# Fitting a helical minibinder to a DUF2513 protein

A methionine in one of the target's loops is the landmark of this site, with side chains from two binder helices gathered around it. The target is a DUF2513 domain-containing protein from Cyanophyceae, possibly just one domain of it, and the binder has 74 residues. All structures and outcomes here are computed rather than measured, so real binding may differ.

Target sequence: MKRDMELIKKILLHIEVSPNFNEPIQTSVDGYEIIDYMYHVKLLREAGFIEIFTNQPISVMGTVPSYFPTCLTWEGHEFLEATKNPTIWKKVMLTIKEKGSGIPIEILKALLIKESLKQFGL

Starting binder: HLSEEELQKLVEAYGDILEKEAEKMLAKGERDPFKYKKLFKRVLKDAPRIVRIILKQVFIIWLQQHKLDYKVFQ

Co-folded model of the target and the binder:
């Protein structure tokens, strides 16, 4: 399964708007397969960008192991804020698409920061 | 407040019931998404809210894996 950076951003935005930080968030799957969604939740947990309701994933009914987000971490907030300029986001996403998938998340964040500094003449 | 162990046990218990009933319906050729939604509501009627949230996601995945319409849960 490949990383989808647009899906990652959508998940982080959905978590950010939650009024709670200690309850499982009901997740939307509009436009995405549930399996792809849960894979990206797993990746966001591994990256340290979100907290989850339980330490162990839940796997019942022969389904894919599931994590249930509760809130963004500090690093998750910083990453999400770096994505919020739509001009910069589009430019960086086009760059990544031309280079192919598999760019490390820390390199993506660094690219977003670099492009943001350019916008402010820094 | 449920411990992680208590939560896991409840999710497994309700999940087992839901799976058995859903598999019976699937074996009979049932494809009406509203009947699967009705099954979910009946099985989870007395479950804690947190257990219902978790199993709703699990059941959507189960429906998707069996090529059944899950959009009635959205």
């Amino acid at each position: 399964m490949k990383r989808d950076m647009e899906l990652i951003k959508k998940i982080l935005l959905h978590i950010e708007v939650s009024p709670n930080f200690n309850e499982p968030i009901q997740t939307s799957v509009d436009g995405y397969e549930i399996i792809d969604y849960m894979y990206h939740v797993k990746l966001l947990r591994e990256a340290g960008f979100i907290e989850i309701f339980t330490n162990q994933p839940i796997s019942v009914m022969g389904t894919v192991p599931s994590y249930f987000p509760t809130c963004l971490t500090w690093e998750g907030h910083e990453f999400l804020e770096a994505t919020k300029n739509p001009t910069i986001w589009k430019k960086v996403m086009l760059t990544i698409k031309e280079k192919g998938s598999g760019i490390p998340i820390e390199i993506l964040k660094a690219l977003l920061i670099k492009e943001s500094l350019k916008q402010f003449g820094l | 407040h449920l411990s992680e162990e208590e939560l896991q046990k409840l999710v497994e218990a309700y999940g087992d019931i839901l799976e058995k009933e859903a598999e019976k319906m699937l074996a009979k050729g049932e494809r009406d998404p509203f009947k699967y939604k009705k099954l979910f509501k009946r099985v989870l009627k007395d479950a804690p809210r947190i257990v219902r949230i978790i199993l709703k996601q699990v059941f959507i995945i189960w429906l998707q894996q069996h090529k059944l319409d899950y959009k009635v849960f959205q």

That methionine is target M61. The binder's third helix supplies most of the starting interface, with help from its first. Each step edits the binder, starting from the best design so far.

## Helix 1 and the face of helix 3

Step 1 is E4→Y + I61→R. E4 hydrogen-bonds to the backbone of target N55 and Q56, while I61 rests against target I34 and T63. The variant is predicted to bind less strongly than the starting design. Y4 bonds to the target's F53 backbone instead, and R61 reaches target S66 but leaves T63. A charge may sit poorly beside target I34, though either edit could be responsible.

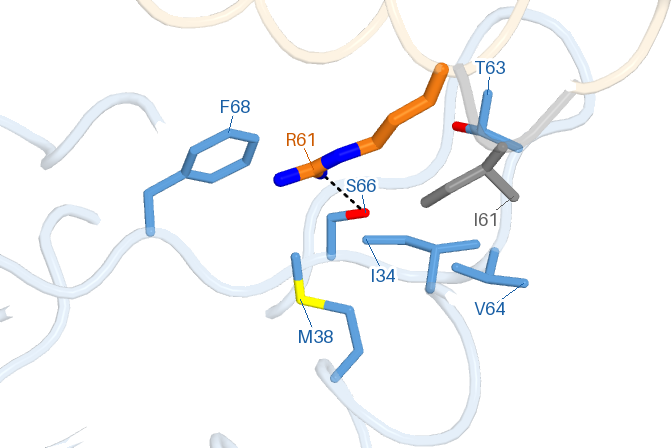
I61→R near target I34, T63 and S66, with the old side chain gray, the new one orange and target residues blue. In every panel, a dashed line is a polar contact in that particular model; the description keeps to bonds found in a majority of the models.

Step 2, E4→I + F59→Y, replaces the same glutamate and a ring lying against target M61. The modelled grip is about as firm as before, and neither edit is kept. I4 touches target F53 and T54, while Y59 only grazes M61. The hydrogen bonds of E4 therefore look dispensable.

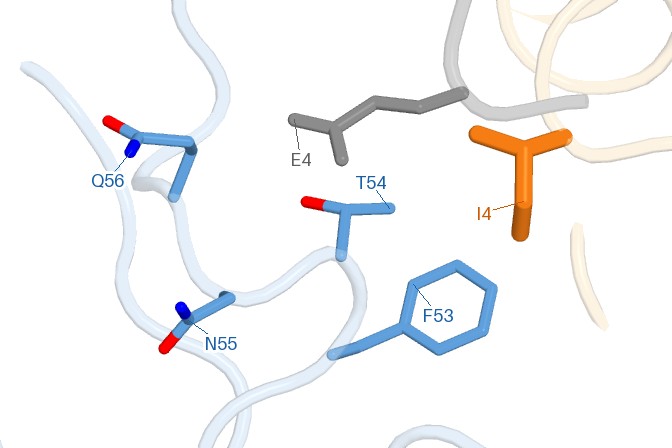
E4→I beside target F53, T54, N55 and Q56.

Step 3 is E19→L + I50→E + Q64→M. E19 touches target M61, I50 lies against target P24 and F53, and Q64 skims target I34. The prediction is impaired binding. L19 and M64 keep much the same contacts, but E50 brings its negative charge close to target E23, making repulsion a plausible cause.

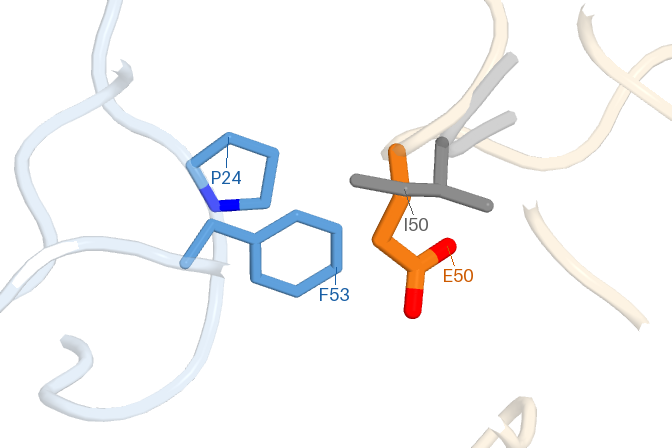
I50→E beside target P24 and F53.

Step 4 combines I50→V + Q57→N + F59→I. Besides revisiting the contacts with target P24, F53 and M61, it shortens Q57, which hydrogen-bonds to target T27 and leans on F68. This binder is expected to roughly match the starting design, which stays. V50 retains target P24, N57 still bonds to target T27, and I59 has no lasting contact. Keeping each position's chemical character probably softens the changes.

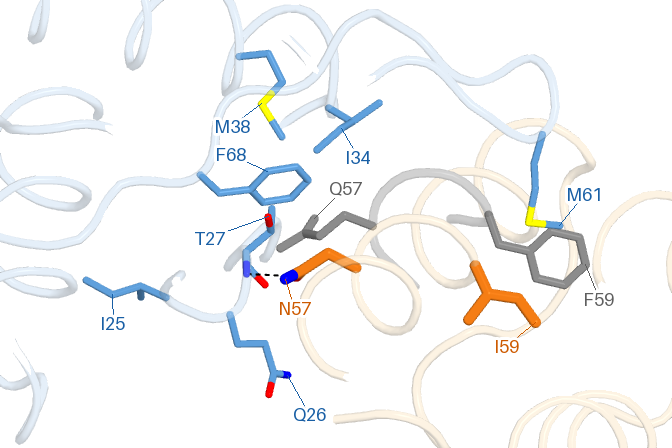
Q57→N + F59→I with target Q26, T27, M61 and F68.

Step 5 is L7→Q + V58→A + Q64→A. L7 touches target F53, V58 presses against target V60, M61 and T63, and Q64 skims target I34. Predicted binding improves greatly, and all three edits carry forward.

The new side chains hardly reach the target, but binder Q57 gains a hydrogen bond to target S66, I61 trades target I34 for M38, and I50 adds target E23. Removing the branched valine may let helix 3 settle differently against the loop, although no edit can take the credit alone.

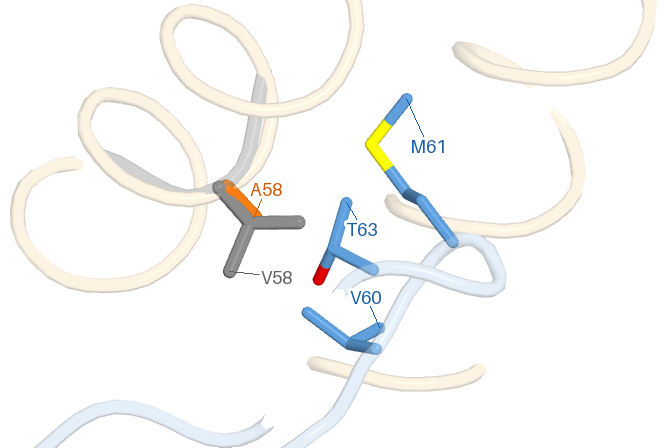
V58→A facing target V60, M61 and T63.

## The patch around target E23 and P24

Step 6 is I50→E + Q57→H + I61→V. I50 now touches target E23, P24 and F53, Q57 bonds to target T27 and S66, and I61 meets target M38 and T63. The variant is computed to bind less strongly than the best design so far. The binder shifts on the target: E50 loses steady contact, and H57 lies against target P24, Q26 and F68 without those hydrogen bonds. Losing the nonpolar contact at binder position 50 may unseat the helix.

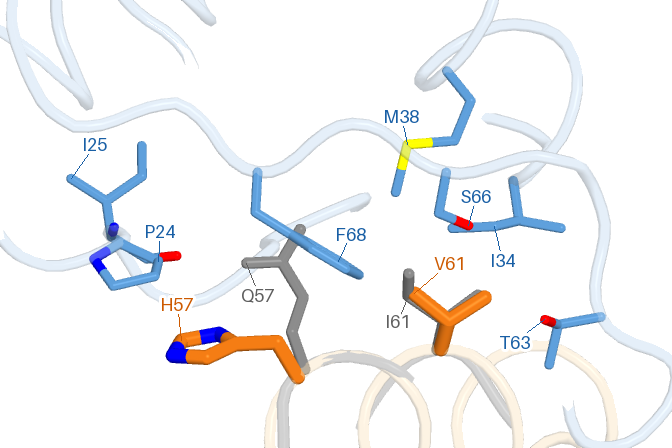
Q57→H + I61→V near target P24, I34, T63 and F68, with the old binder laid onto the new pose.

Step 7, E19→R + I50→R + W62→F, changes that isoleucine again, plus two residues touching target M61. It yields a binder predicted to grip less firmly. R50 forms a salt bridge with target E23, but binder R49 loses its own, so the bridge seems merely to change hands. F62 stays on target M61 while R19 nearly lets go, which could also contribute.

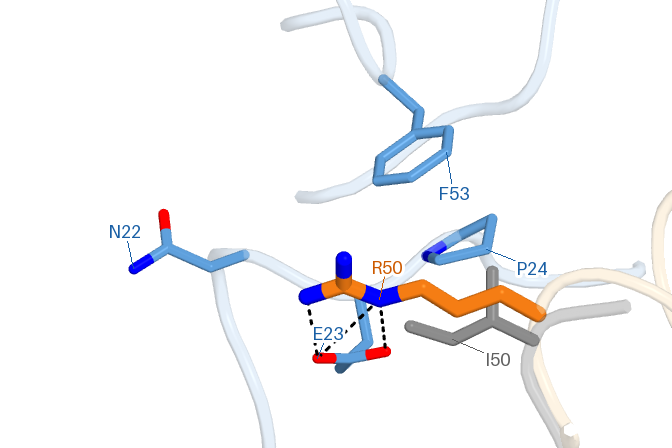
I50→R among target N22, E23, P24 and F53.

Step 8 is R49→L + I53→H. R49 supplies the bridge to target E23, and I53 sits against target P24. The computed result is severely impaired binding. Neither replacement holds a steady contact, and binder Q57 loses its bond to target S66. The charge pair, the nonpolar cover on the proline, or both probably secure this end of the helix.

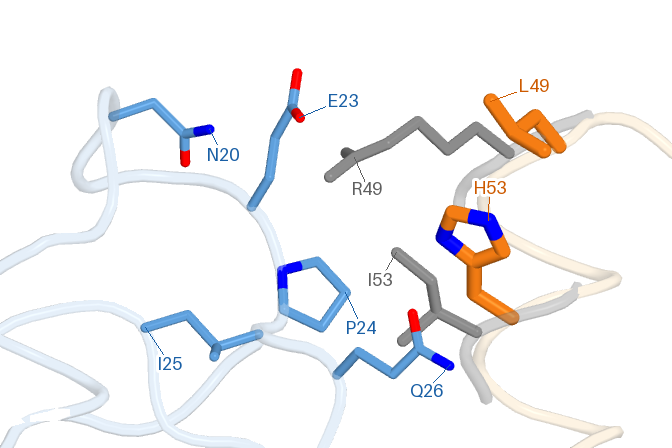
R49→L + I53→H near target E23, P24 and Q26.

## Around target M61 and F68

Step 9 is A58→L + F59→E + A64→L. The alanines only brush the target, near M61 and I34 respectively, while F59 rests on target M61. This binder is expected to underperform the best design so far by a wide margin. L58 reaches target I58, V60 and F68, but E59 scarcely meets M61, and binder Q57 and Y70 lose hydrogen bonds. An acid beside the greasy methionine is one suspect.

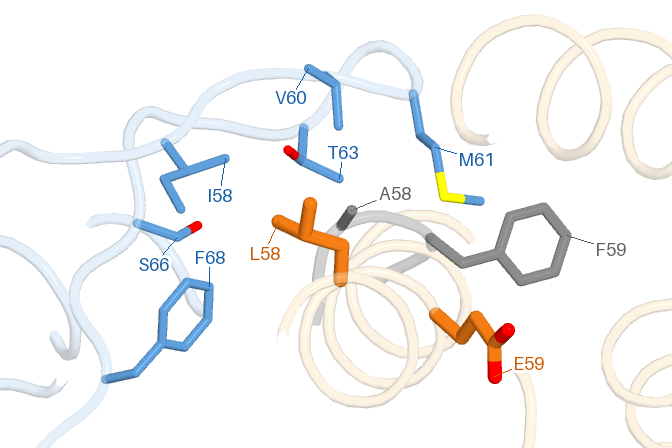
A58→L + F59→E with target I58, V60, M61 and F68.

Step 10 tries I60→L + Q65→L. I60 contacts target I34, and Q65 hovers by target G62, T63 and V64. Modelled binding worsens sharply. L65 gains target T63, but L60 draws back from target I34 and binder Q57 loses its bond to target S66. Isoleucine's shape may matter at binder position 60, though the edits are not separated.

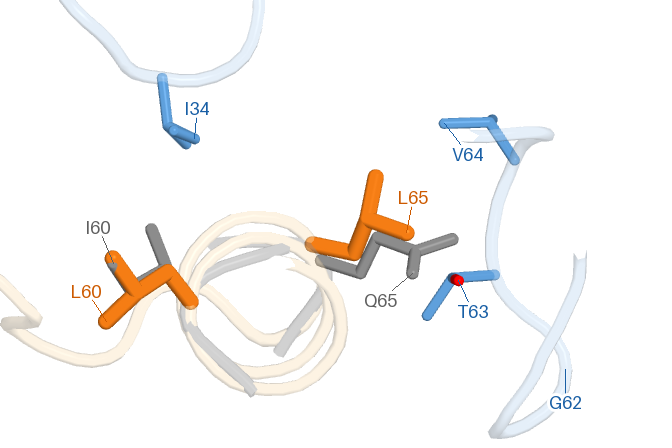
I60→L + Q65→L beside target I34, G62, T63 and V64.

Step 11 is E19→S + I54→L. E19 touches target M61, and I54 nestles among target F53, I58 and F68. The variant is predicted to bind far less strongly. S19 keeps its contact, whereas L54 no longer reaches target I58. Leucine has the same size but branches farther from the backbone, so this hydrophobic patch may select for shape.

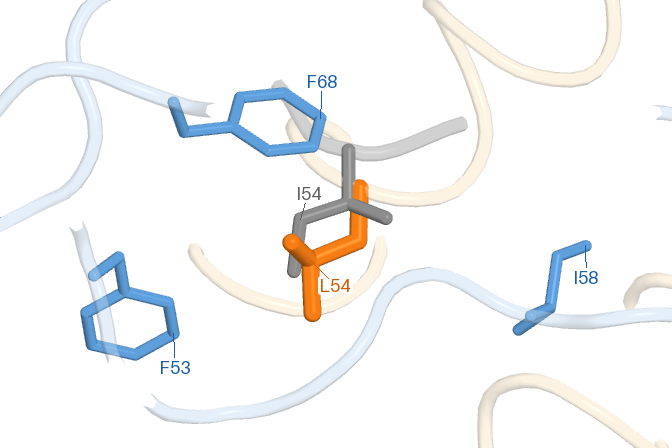
I54→L among target F53, I58 and F68.

Step 12, E19→V + I54→Y + F59→W, edits the same pair along with the phenylalanine on target M61. The modelled grip is much looser. V19 and W59 both meet target M61, but binder L18 loses it, and Y54 misses target I58 just as leucine does. That shared loss hints again that isoleucine fits the patch more closely.

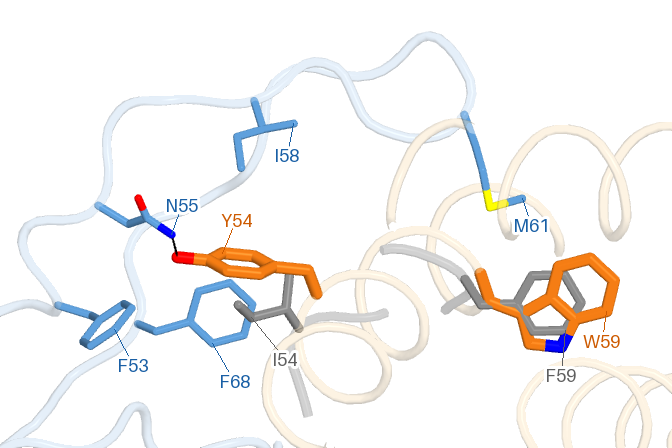
I54→Y + F59→W with target F53, I58, M61 and F68.

## Target T27, S66 and their flanks

Step 13 is Q57→H + I61→V. Q57 bonds to target T27 and S66 and touches F68, while I61 contacts target M38 and T63. The prediction is improved binding, and both edits carry forward.

H57 keeps the hydrogen bonds while fitting against target T27, Y37, S66 and F68, and V61 preserves the isoleucine's contacts. Histidine probably helps by offering polar atoms on a flat ring, though valine may contribute. Step 6 differs only by I50→E, which ties that step's predicted loss to the glutamate.

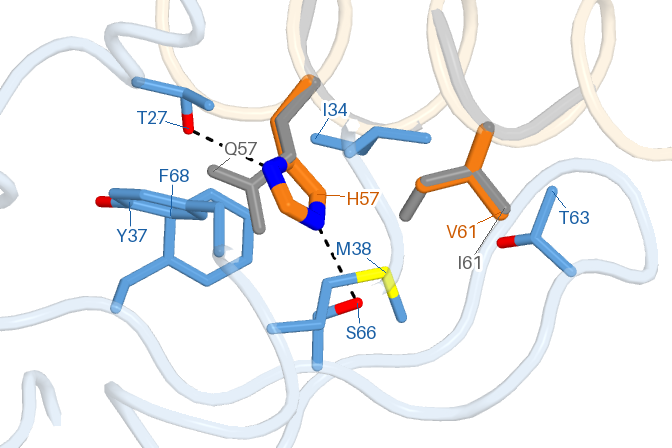
Q57→H + I61→V among target T27, Y37, M38, S66 and F68.

Step 14 is A58→L + K71→R. A58 skims the target's M61 loop, and K71, in the binder's tail, bonds to the backbone of target Y32 and pairs with E33. This binder is expected to roughly match the best design so far, and is not kept. R71 retains the salt bridge, L58 finds target F68, and binder Q65 gains bonds to the loop's backbone. Bulk at binder position 58 is apparently tolerable.

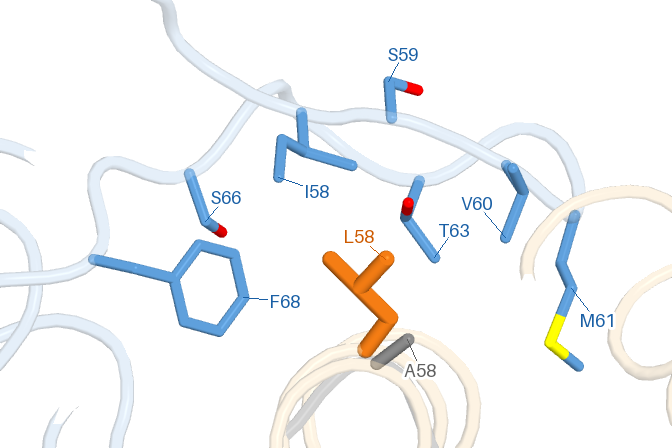
A58→L near target V60, M61, T63 and F68.

Step 15 pairs E19→A + I53→M, at residues touching target M61 and P24 respectively. Predicted binding falls steeply. A19 keeps its contact and M53 spreads over target P24, I25 and Q26, while binder Q74 loses target V29. The local contacts do not explain so large a drop.

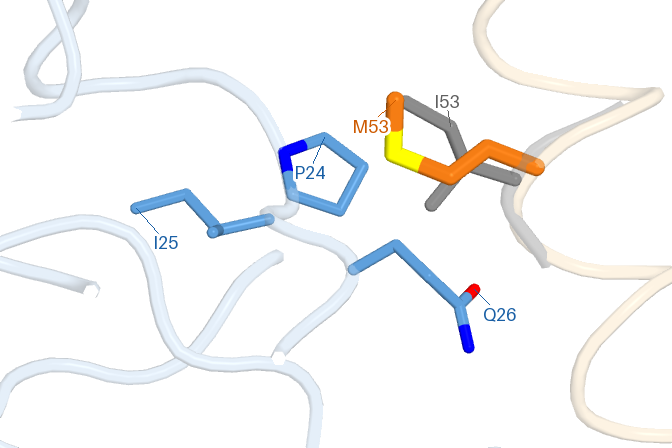
I53→M along target P24, I25 and Q26.

Step 16 is H57→N + A58→V. H57 links target T27 and S66, and A58 lightly touches the M61 loop. The variant is computed to bind much less strongly than the best design so far. N57 holds target T27 but not S66 or Y37, V58 presses on target V60, M61 and F68, and binder V61 loses target M38. Asparagine is tolerated in step 4, but here it has more contacts to give up, and valine may also displace the helix.

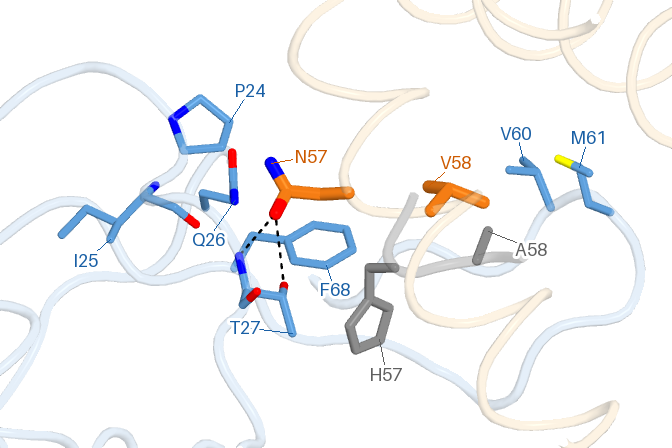
H57→N + A58→V with target T27, V60, M61 and F68.

Step 17, E19→L + A58→V, changes one residue resting on target M61 and another just grazing it. It yields a far weaker predicted grip. Both new side chains contact target V60, but binder V11 and L18 lose that loop and H57 loses its bond to target T27. Valine's branch next to the backbone may crowd the loop where leucine can bend away, although E19→L could share the blame.

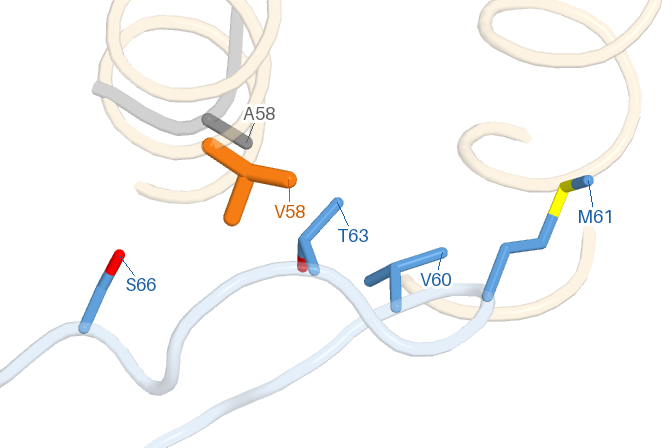
A58→V facing target V60, M61, T63 and S66.

Step 18 is H57→L + Q74→D. H57 bonds to target T27 and S66, while Q74 bonds to the target's V29 backbone and touches D30. The model indicates greatly impaired binding. L57 meets target I34, M38 and F68, but its side chain cannot hydrogen-bond, and D74 puts an acid near target D30. Both changes are plausibly costly.

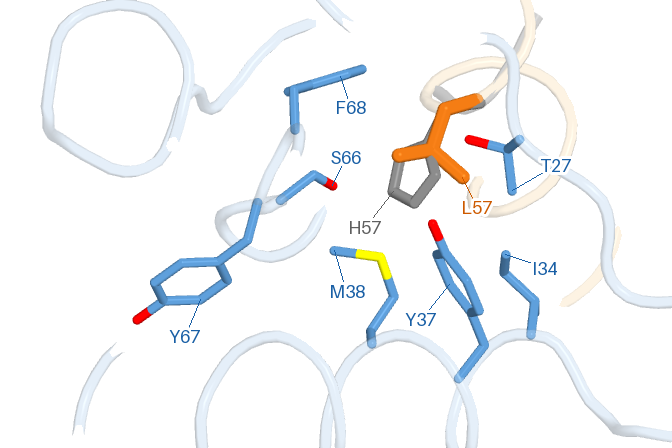
H57→L among target T27, I34, M38, S66 and F68.

Step 19 is E4→N + I50→W. E4 by now only brushes target T54, and I50 covers target E23, P24 and F53. This binder is expected to underperform the best design so far. N4 gains a bond to the target's T54 backbone, while W50 keeps target P24 and F53 but loses E23. Tryptophan may be too bulky to sit well here.

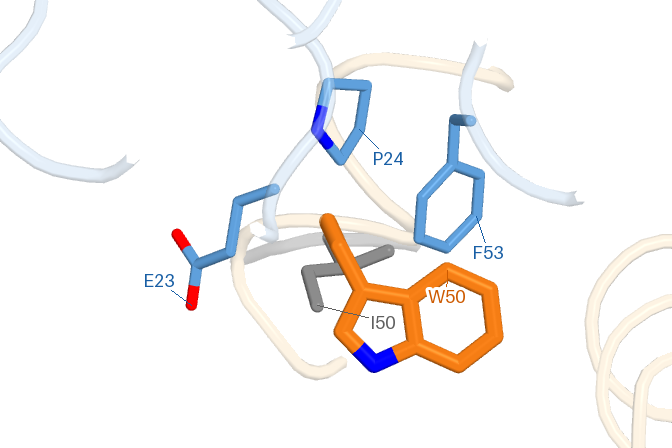
I50→W beside target E23, P24 and F53.

## The interface as a whole

The best design overall comes from step 13. It carries L7→Q + Q57→H + V58→A + I61→V + Q64→A and is predicted to bind far better than the start.

Final binder: HLSEEEQQKLVEAYGDILEKEAEKMLAKGERDPFKYKKLFKRVLKDAPRIVRIILKHAFIVWLAQHKLDYKVFQ

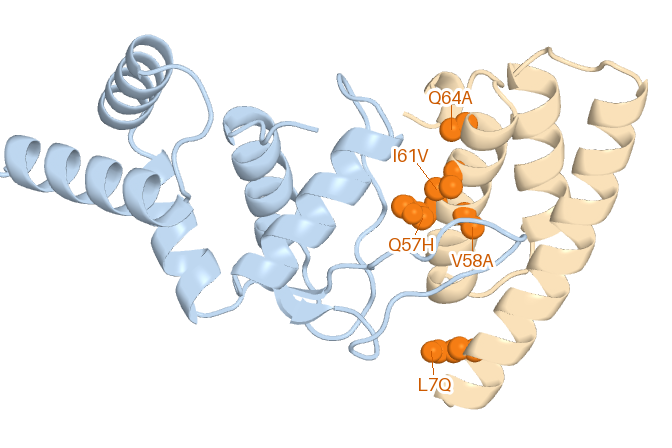
The final complex, with the target pale blue, the binder pale orange and side chains that differ from the start as orange spheres.

The predictions favor a largely nonpolar helix face with a hydrogen-bonding residue at its center. Binder H57 fills that role, linking target T27 and S66 while lying against Y37 and F68. Around it go medium aliphatic side chains: I50 and I53 on target P24, I54 among target F53, I58 and F68, I60 on target I34, and V61 on target M38 and T63.

Binder L18, E19, F59 and W62 surround target M61, with alanine at binder position 58 leaving the loop room. At the edges, the positive R49 and K71 pair with target E23 and E33, and Y70 and Q74 add hydrogen bonds from the tail.

The predictions disfavor acids near target E23 or D30, valine at binder position 58, a purely nonpolar residue at 57, and reshaping the isoleucines at 53, 54 and 60. Most of these warnings come from combined edits, and the one against glutamate at binder position 50 is the best supported. Extra local contact often comes with losses elsewhere, so judge an edit by how the whole helix sits afterward.